Mutating a Minibinder Against a Loktanella Lysozyme Inhibitor

The target was the membrane-bound inhibitor of c-type lysozyme from Loktanella, possibly just one domain of it. Its site consisted mainly of strands, which mixed hydrophobic and small polar side chains, together with adjoining loops.

Target sequence: MMRAVILTGALACHATLAAAEGAVQVLSCTATTSCDERGSCTPATDAVTFTLTPVQVDADGAGQFTIAYGDVTAQMGSLSRTGPFVWAEGEADTQSLLVSGPDSLVWVRQDRGTPNATTLFLTCKDPA

The starting design was a helical minibinder of 74 residues: NSFLKRLEEVLEQLQKQLSRIYRMLKSLEDDDDDDEFFDENGFTRKELERLYAAYSQLIAAIQAIIARIEQANQ

All structures and binding outcomes here are model outputs, and none was measured. Each design was made from the running best and compared with it. Mutations always refer to the binder.

The first design was M24F, in helix 1, where methionine lay against target L79. The mutation seemed to strongly disfavor complex formation in the prediction. The model could not place the variant reliably; perhaps a rigid ring fitted this loop less easily than a flexible chain.

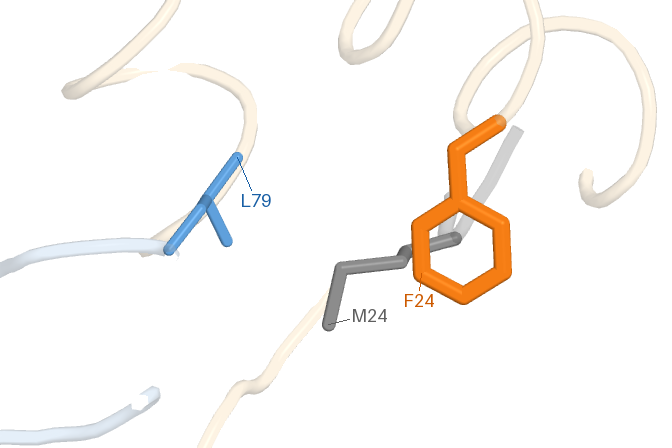
M24F beside target L79, with the old side chain gray, the new one orange and target residues blue. These views use one predicted model apiece and draw its polar contacts as dashes; only those that persist from model to model count as bonds in the text.

Q17V changed a helix 1 glutamine that touched target L79 and P84. Checked computationally, it looked like a major downgrade. No dependable pose emerged. Valine is shorter and less suited to a helix, and either property may have mattered.

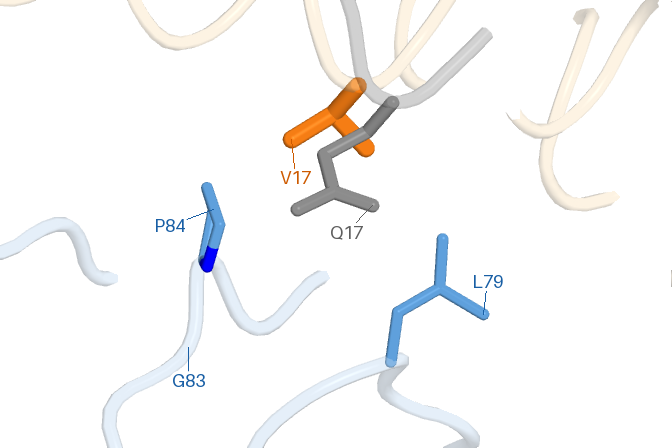
Q17V with target L79, G83 and P84.

Q57M replaced a helix 3 glutamine that only grazed target T94, Q110 and R112. Predicted binding was looser. Methionine met target Q110, but binder R6 lost its hydrogen bond to target S100 and other helix 1 contacts lapsed, possibly outweighing the gain.

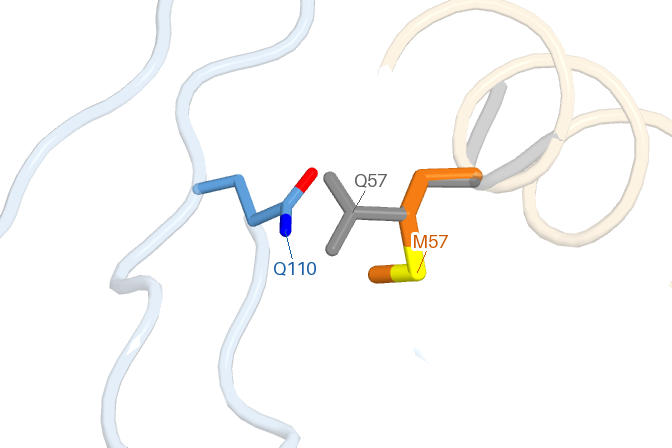
Q57M near target Q110, with the old binder laid onto the new pose.

L51M altered a helix 3 leucine that just reached target G77. The variant was predicted to bind more strongly and became the running best. Methionine settled against G77, and binder E40 gained contact with target D58. Glycine leaves the backbone exposed, and a longer, unbranched chain probably reached it more easily.

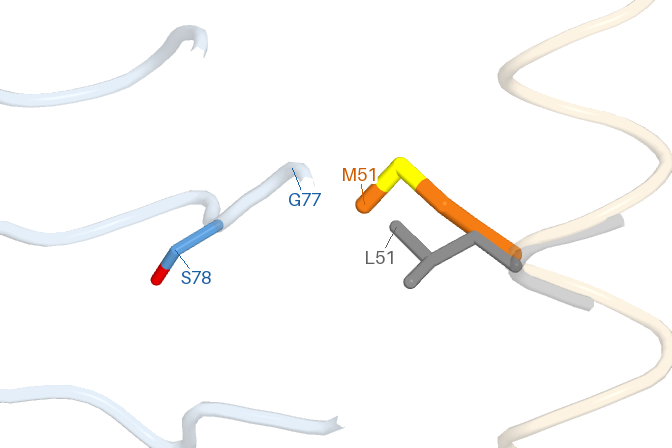
L51M with target G77 and S78.

L58H changed a helix 3 leucine then resting on target V86. The computed verdict was an improved binder, and the mutation was carried forward with L51M. Histidine touched target V86, Q95 and V108 and hydrogen-bonded to T94 and S96. A polar ring likely suited this mixture of valines and hydroxyl groups, although helix 1 gave up some contacts.

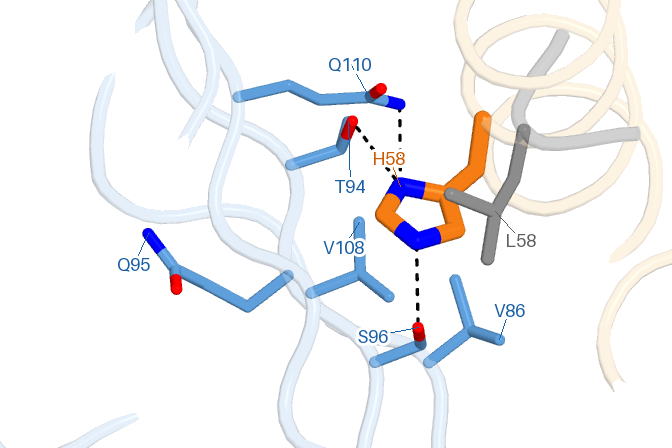
L58H among target V86, T94, Q95, S96, V108 and Q110.

The next design was F43W/M51R/A54P. Binder F43, in a loop, covered target A62, G63 and L79; M51 lay along target G77, S78 and L79; and A54 skimmed target V86 and T94. The combination was predicted to strongly disfavor complex formation, and its placement was uncertain. Added bulk, a new charge and a proline within a helix were all plausible causes, but could not be separated.

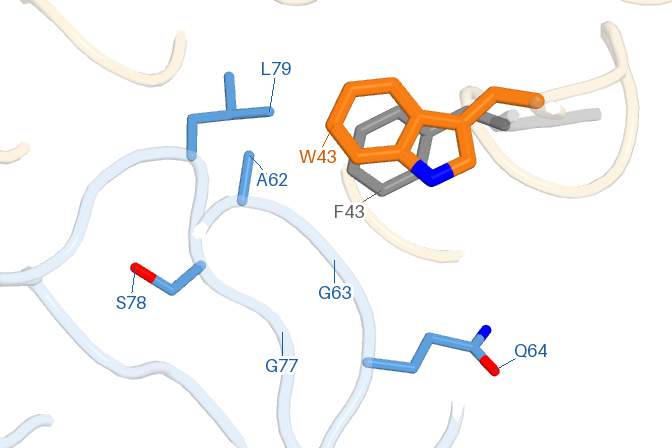
F43W with target A62, G63, Q64 and G77 through L79.

F43M changed that same phenylalanine over target A62, G63 and L79. In the model it looked like a wash, and it was not kept. Methionine retained only the G63 contact, suggesting that the aromatic ring was not essential.

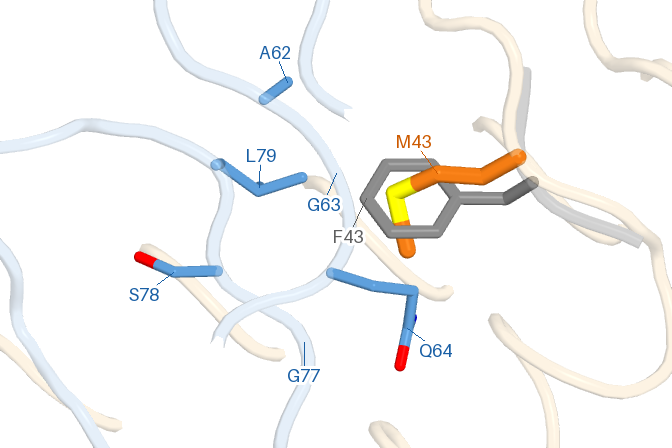
F43M with target A62, G63, Q64 and G77 through L79.

I69V shortened a helix 3 residue touching target R38 and G39. Predicted binding held steady, leaving the running best unchanged. Valine still reached R38, so the G39 contact probably contributed little.

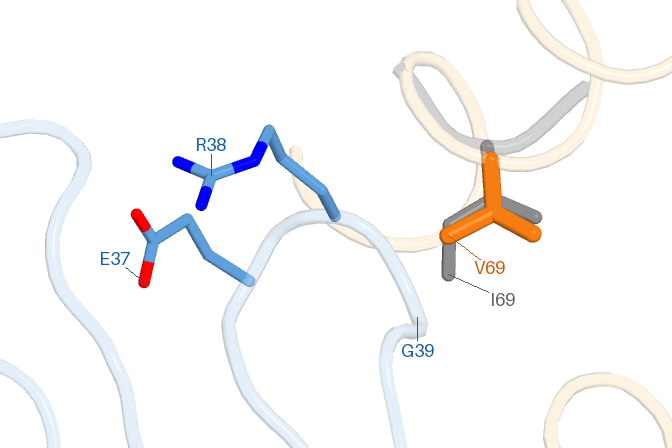
I69V beside target E37, R38 and G39.

F3M/V10L/Q13N changed three helix 1 residues. F3 contacted target C35, G39, C41, T119 and F121, V10 touched target L98 and V106, and Q13 also met L98. The variant was predicted to bind much less strongly. Methionine touched target T33 and F121, leucine kept only L98, and asparagine hardly reached it. Thinner packing may have been responsible, but no single mutation could be blamed.

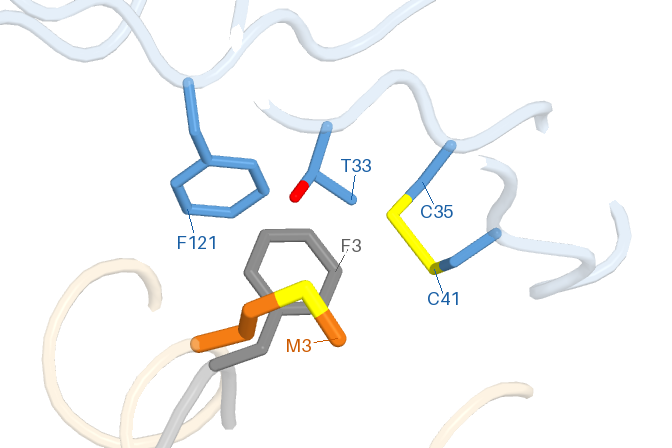
F3M with target T33, C35, C41 and F121, the old binder laid onto the new pose.

H58N replaced the histidine that hydrogen-bonded to target T94 and S96 and touched V86, Q95 and V108. The computed verdict was an impaired binder. Asparagine kept the S96 bond and V108 contact, while the pose shifted and binder F3 left target C35, G39 and C41. Since both leucine and asparagine fared worse, histidine's combination of ring surface and polarity probably mattered.

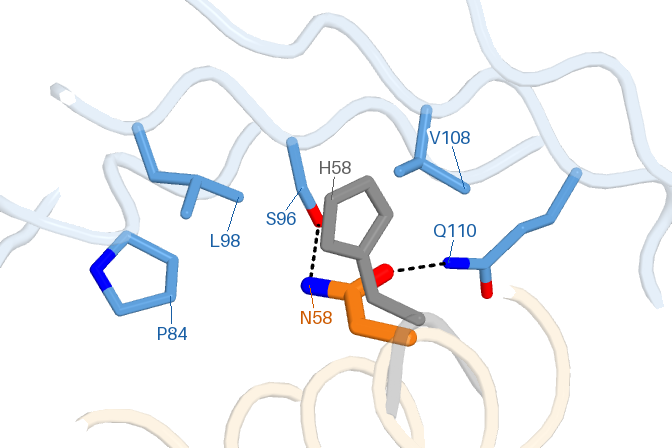
H58N with target P84, S96, L98, V108 and Q110, the old binder laid onto the new pose.

Y55T removed a helix 3 tyrosine that hydrogen-bonded to the backbone of target P84 and leaned on V86. Predicted complex formation seemed unaffected, and the mutation was set aside. Threonine touched P84 in a shifted pose, where binder Q13 bonded to target T82 and the V99 backbone, perhaps compensating for the lost bond.

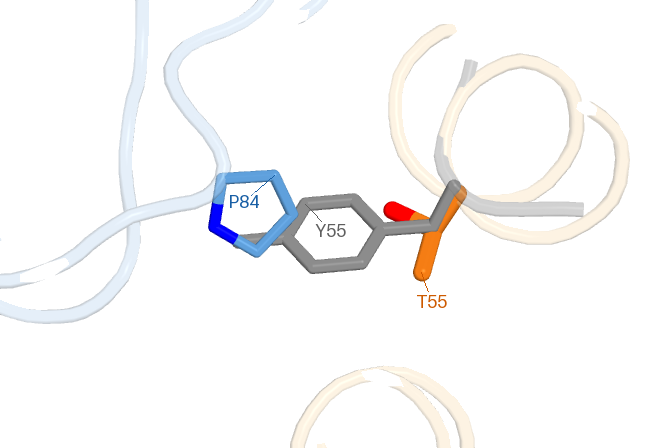
Y55T near target P84, with the old binder laid onto the new pose.

Y55F removed only the hydroxyl through which that tyrosine bonded to target P84. Computationally, it looked like a severe downgrade. The ring touched target P84 and V86, and the pose again shifted. Because threonine had been tolerated, the missing bond alone was an insufficient explanation; a bulky ring may have been acceptable only when anchored by it.

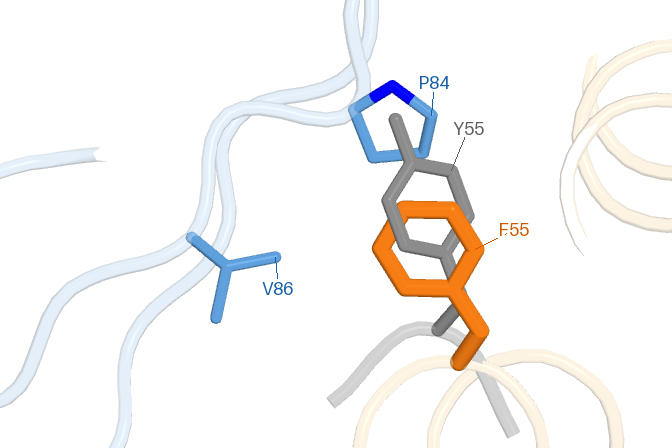
Y55F with target P84 and V86, the old binder laid onto the new pose.

Q17K revisited the glutamine that now touched only target P84. Predicted binding was far looser, and the model settled on no trustworthy arrangement. With both valine and lysine faring badly, the site may have preferred a neutral polar chain of glutamine's length, though the contacts did not establish why.

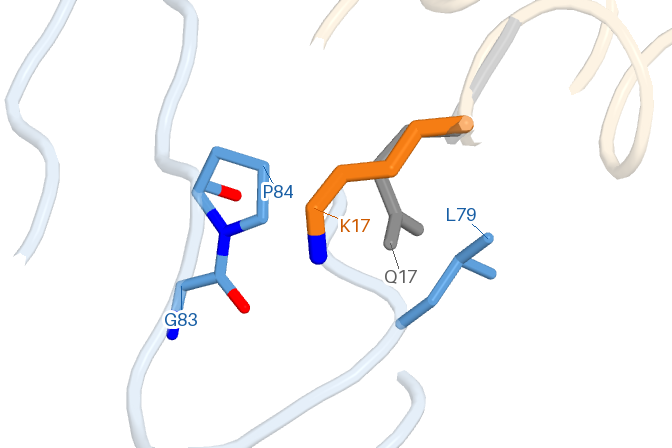
Q17K with target L79, G83 and P84, the variant laid onto the earlier design's pose.

I62V trimmed a helix 3 isoleucine resting against target V108. The variant was predicted to bind about as strongly as the running best and was not adopted. Valine scarcely reached V108, suggesting that close contact here was dispensable.

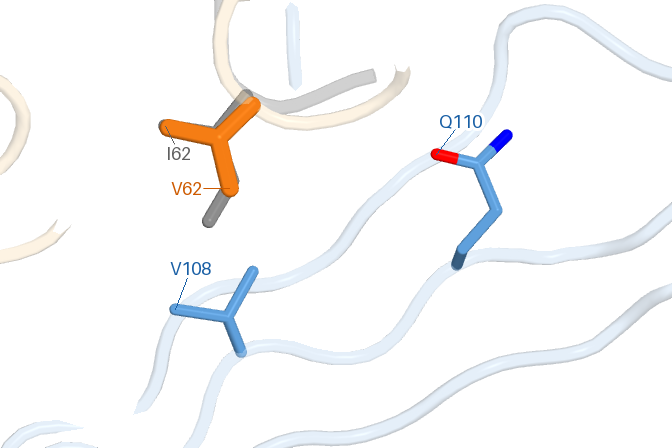
I62V with target V108 and Q110.

I62W put a large ring in place of the same isoleucine beside target V108. The computed verdict was a greatly impaired binder. Tryptophan still touched V108, but binder H58 lost its bond to target T94. The position apparently tolerated shrinking better than growth, perhaps because bulk disturbed the nearby histidine.

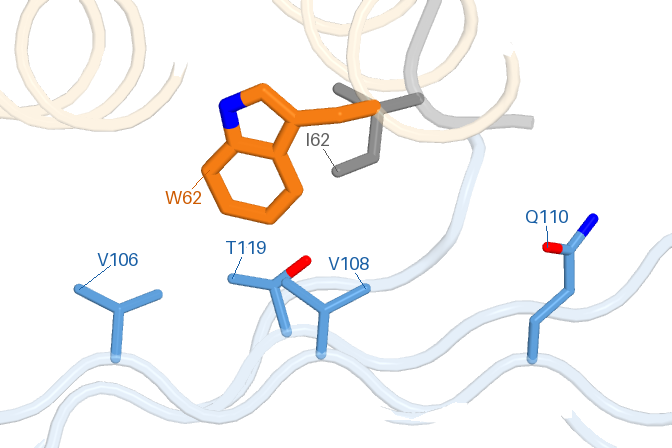
I62W among target V106, V108, Q110 and T119.

A54Y enlarged the helix 3 alanine that lightly brushed target V86 and T94. The mutation seemed to leave predicted complex formation unaffected and was not kept. Tyrosine reached target A88, and helix 1 regained contacts, but binder M51 and H58 each lost some. These changes may have cancelled out.

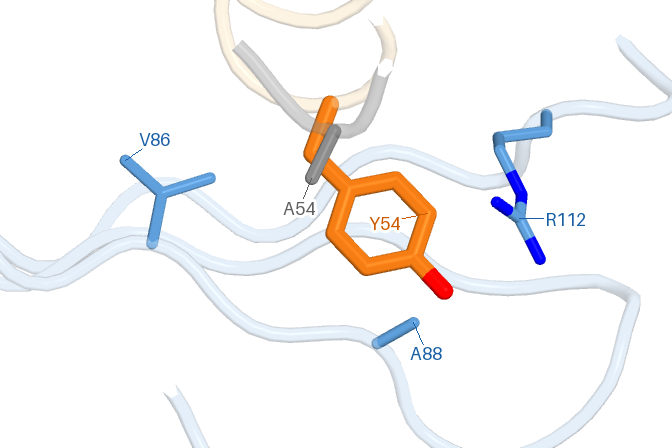
A54Y with target V86, A88 and R112.

M51F replaced the methionine running along target G77, S78 and L79. In the model it looked like a large downgrade. Phenylalanine kept those contacts and added target V86, but the pose shifted. More contact was thus no guarantee of improvement; this surface probably suited flexible methionine better than branched leucine or a rigid ring.

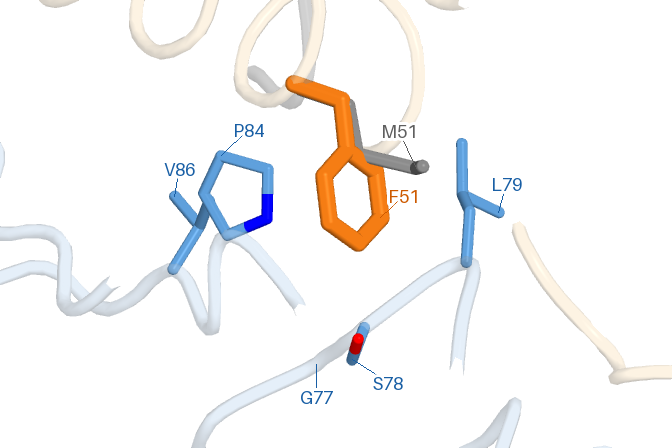
M51F with target G77, S78, L79, P84 and V86, the old binder laid onto the new pose.

R6K/I21A/Y55I changed both long helices. R6 hydrogen-bonded to target S100 and touched F121, I21 grazed target L79, and Y55 engaged target P84 and V86. Predicted binding was tighter, making this the running best. Lysine made no lasting target contact, alanine remained marginal to L79, and isoleucine met P84. In the shifted pose, binder L7 reached target F121, while binder Q13 and R20 bonded to the backbones of target V99 and L79, respectively.

Smaller side chains may have let the helices settle better, but no mutation could be credited alone. Binder F3 left target C35, G39 and C41 here, as it had in both neutral and poorer designs, so that movement did not explain the outcome.

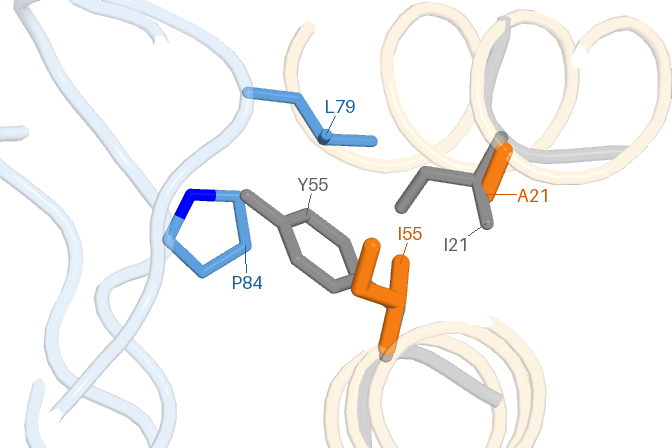
Y55I and I21A with target L79 and P84, the old binder laid onto the new pose.

F37V changed a helix 2 residue with no persistent target contact. The variant was predicted to bind about equally well and was not retained. Valine also stayed clear of the target, which probably explained the indifference.

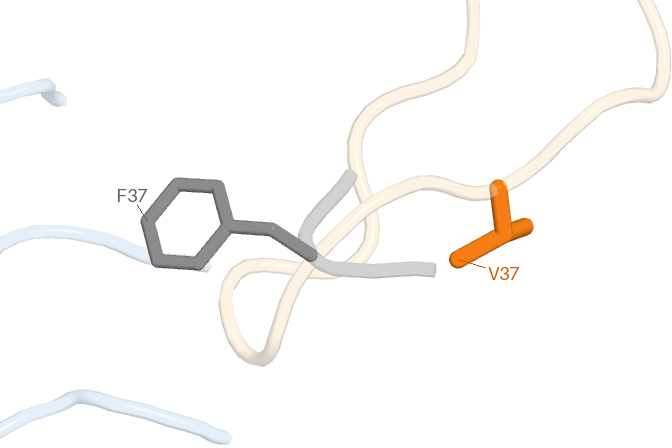
F37V, with the old binder laid onto the new pose and no target residue close enough to draw.

The best design overall carried R6K/I21A/L51M/Y55I/L58H. It was predicted to bind far better than the start, with a confidently modelled interface.

Final sequence: NSFLKKLEEVLEQLQKQLSRAYRMLKSLEDDDDDDEFFDENGFTRKELERMYAAISQHIAAIQAIIARIEQANQ

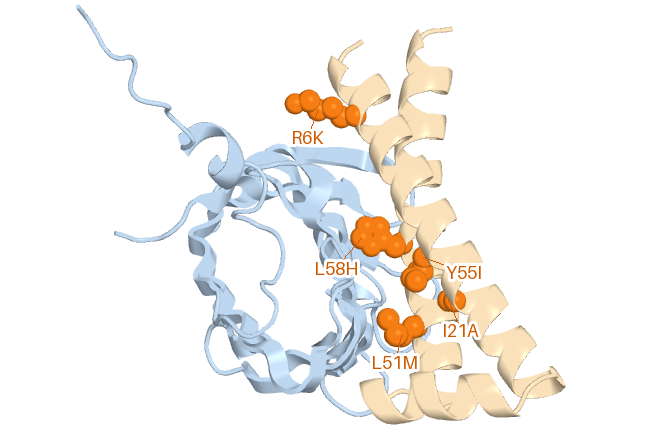
The final complex, with the target pale blue, the binder pale orange and side chains differing from the start as orange spheres.

Overall, the predictions favored flexible methionine at binder position 51 along target G77 to L79, and histidine at 58, where ring packing accompanied a hydrogen bond to target S96. Around the target's L79 and P84, they favored keeping binder Q17 and M24, with isoleucine at 55 supported only in combination. In the final model, binder F3, L7, L14 and I65 supplied hydrophobic contacts to a surface including target L98, F121, C35 and C41, while binder Q13 and R20 bonded to the target backbone.

Binder positions 37, 43, 54 and 69 tolerated the single substitutions tried, and 62 tolerated valine. The predictions argued against phenylalanine at 24, 51 or 55, tryptophan at 62, valine or lysine at 17, methionine at 57 and asparagine at 58. They generally favored side chains matched to the local shape and polarity over added hydrophobic bulk.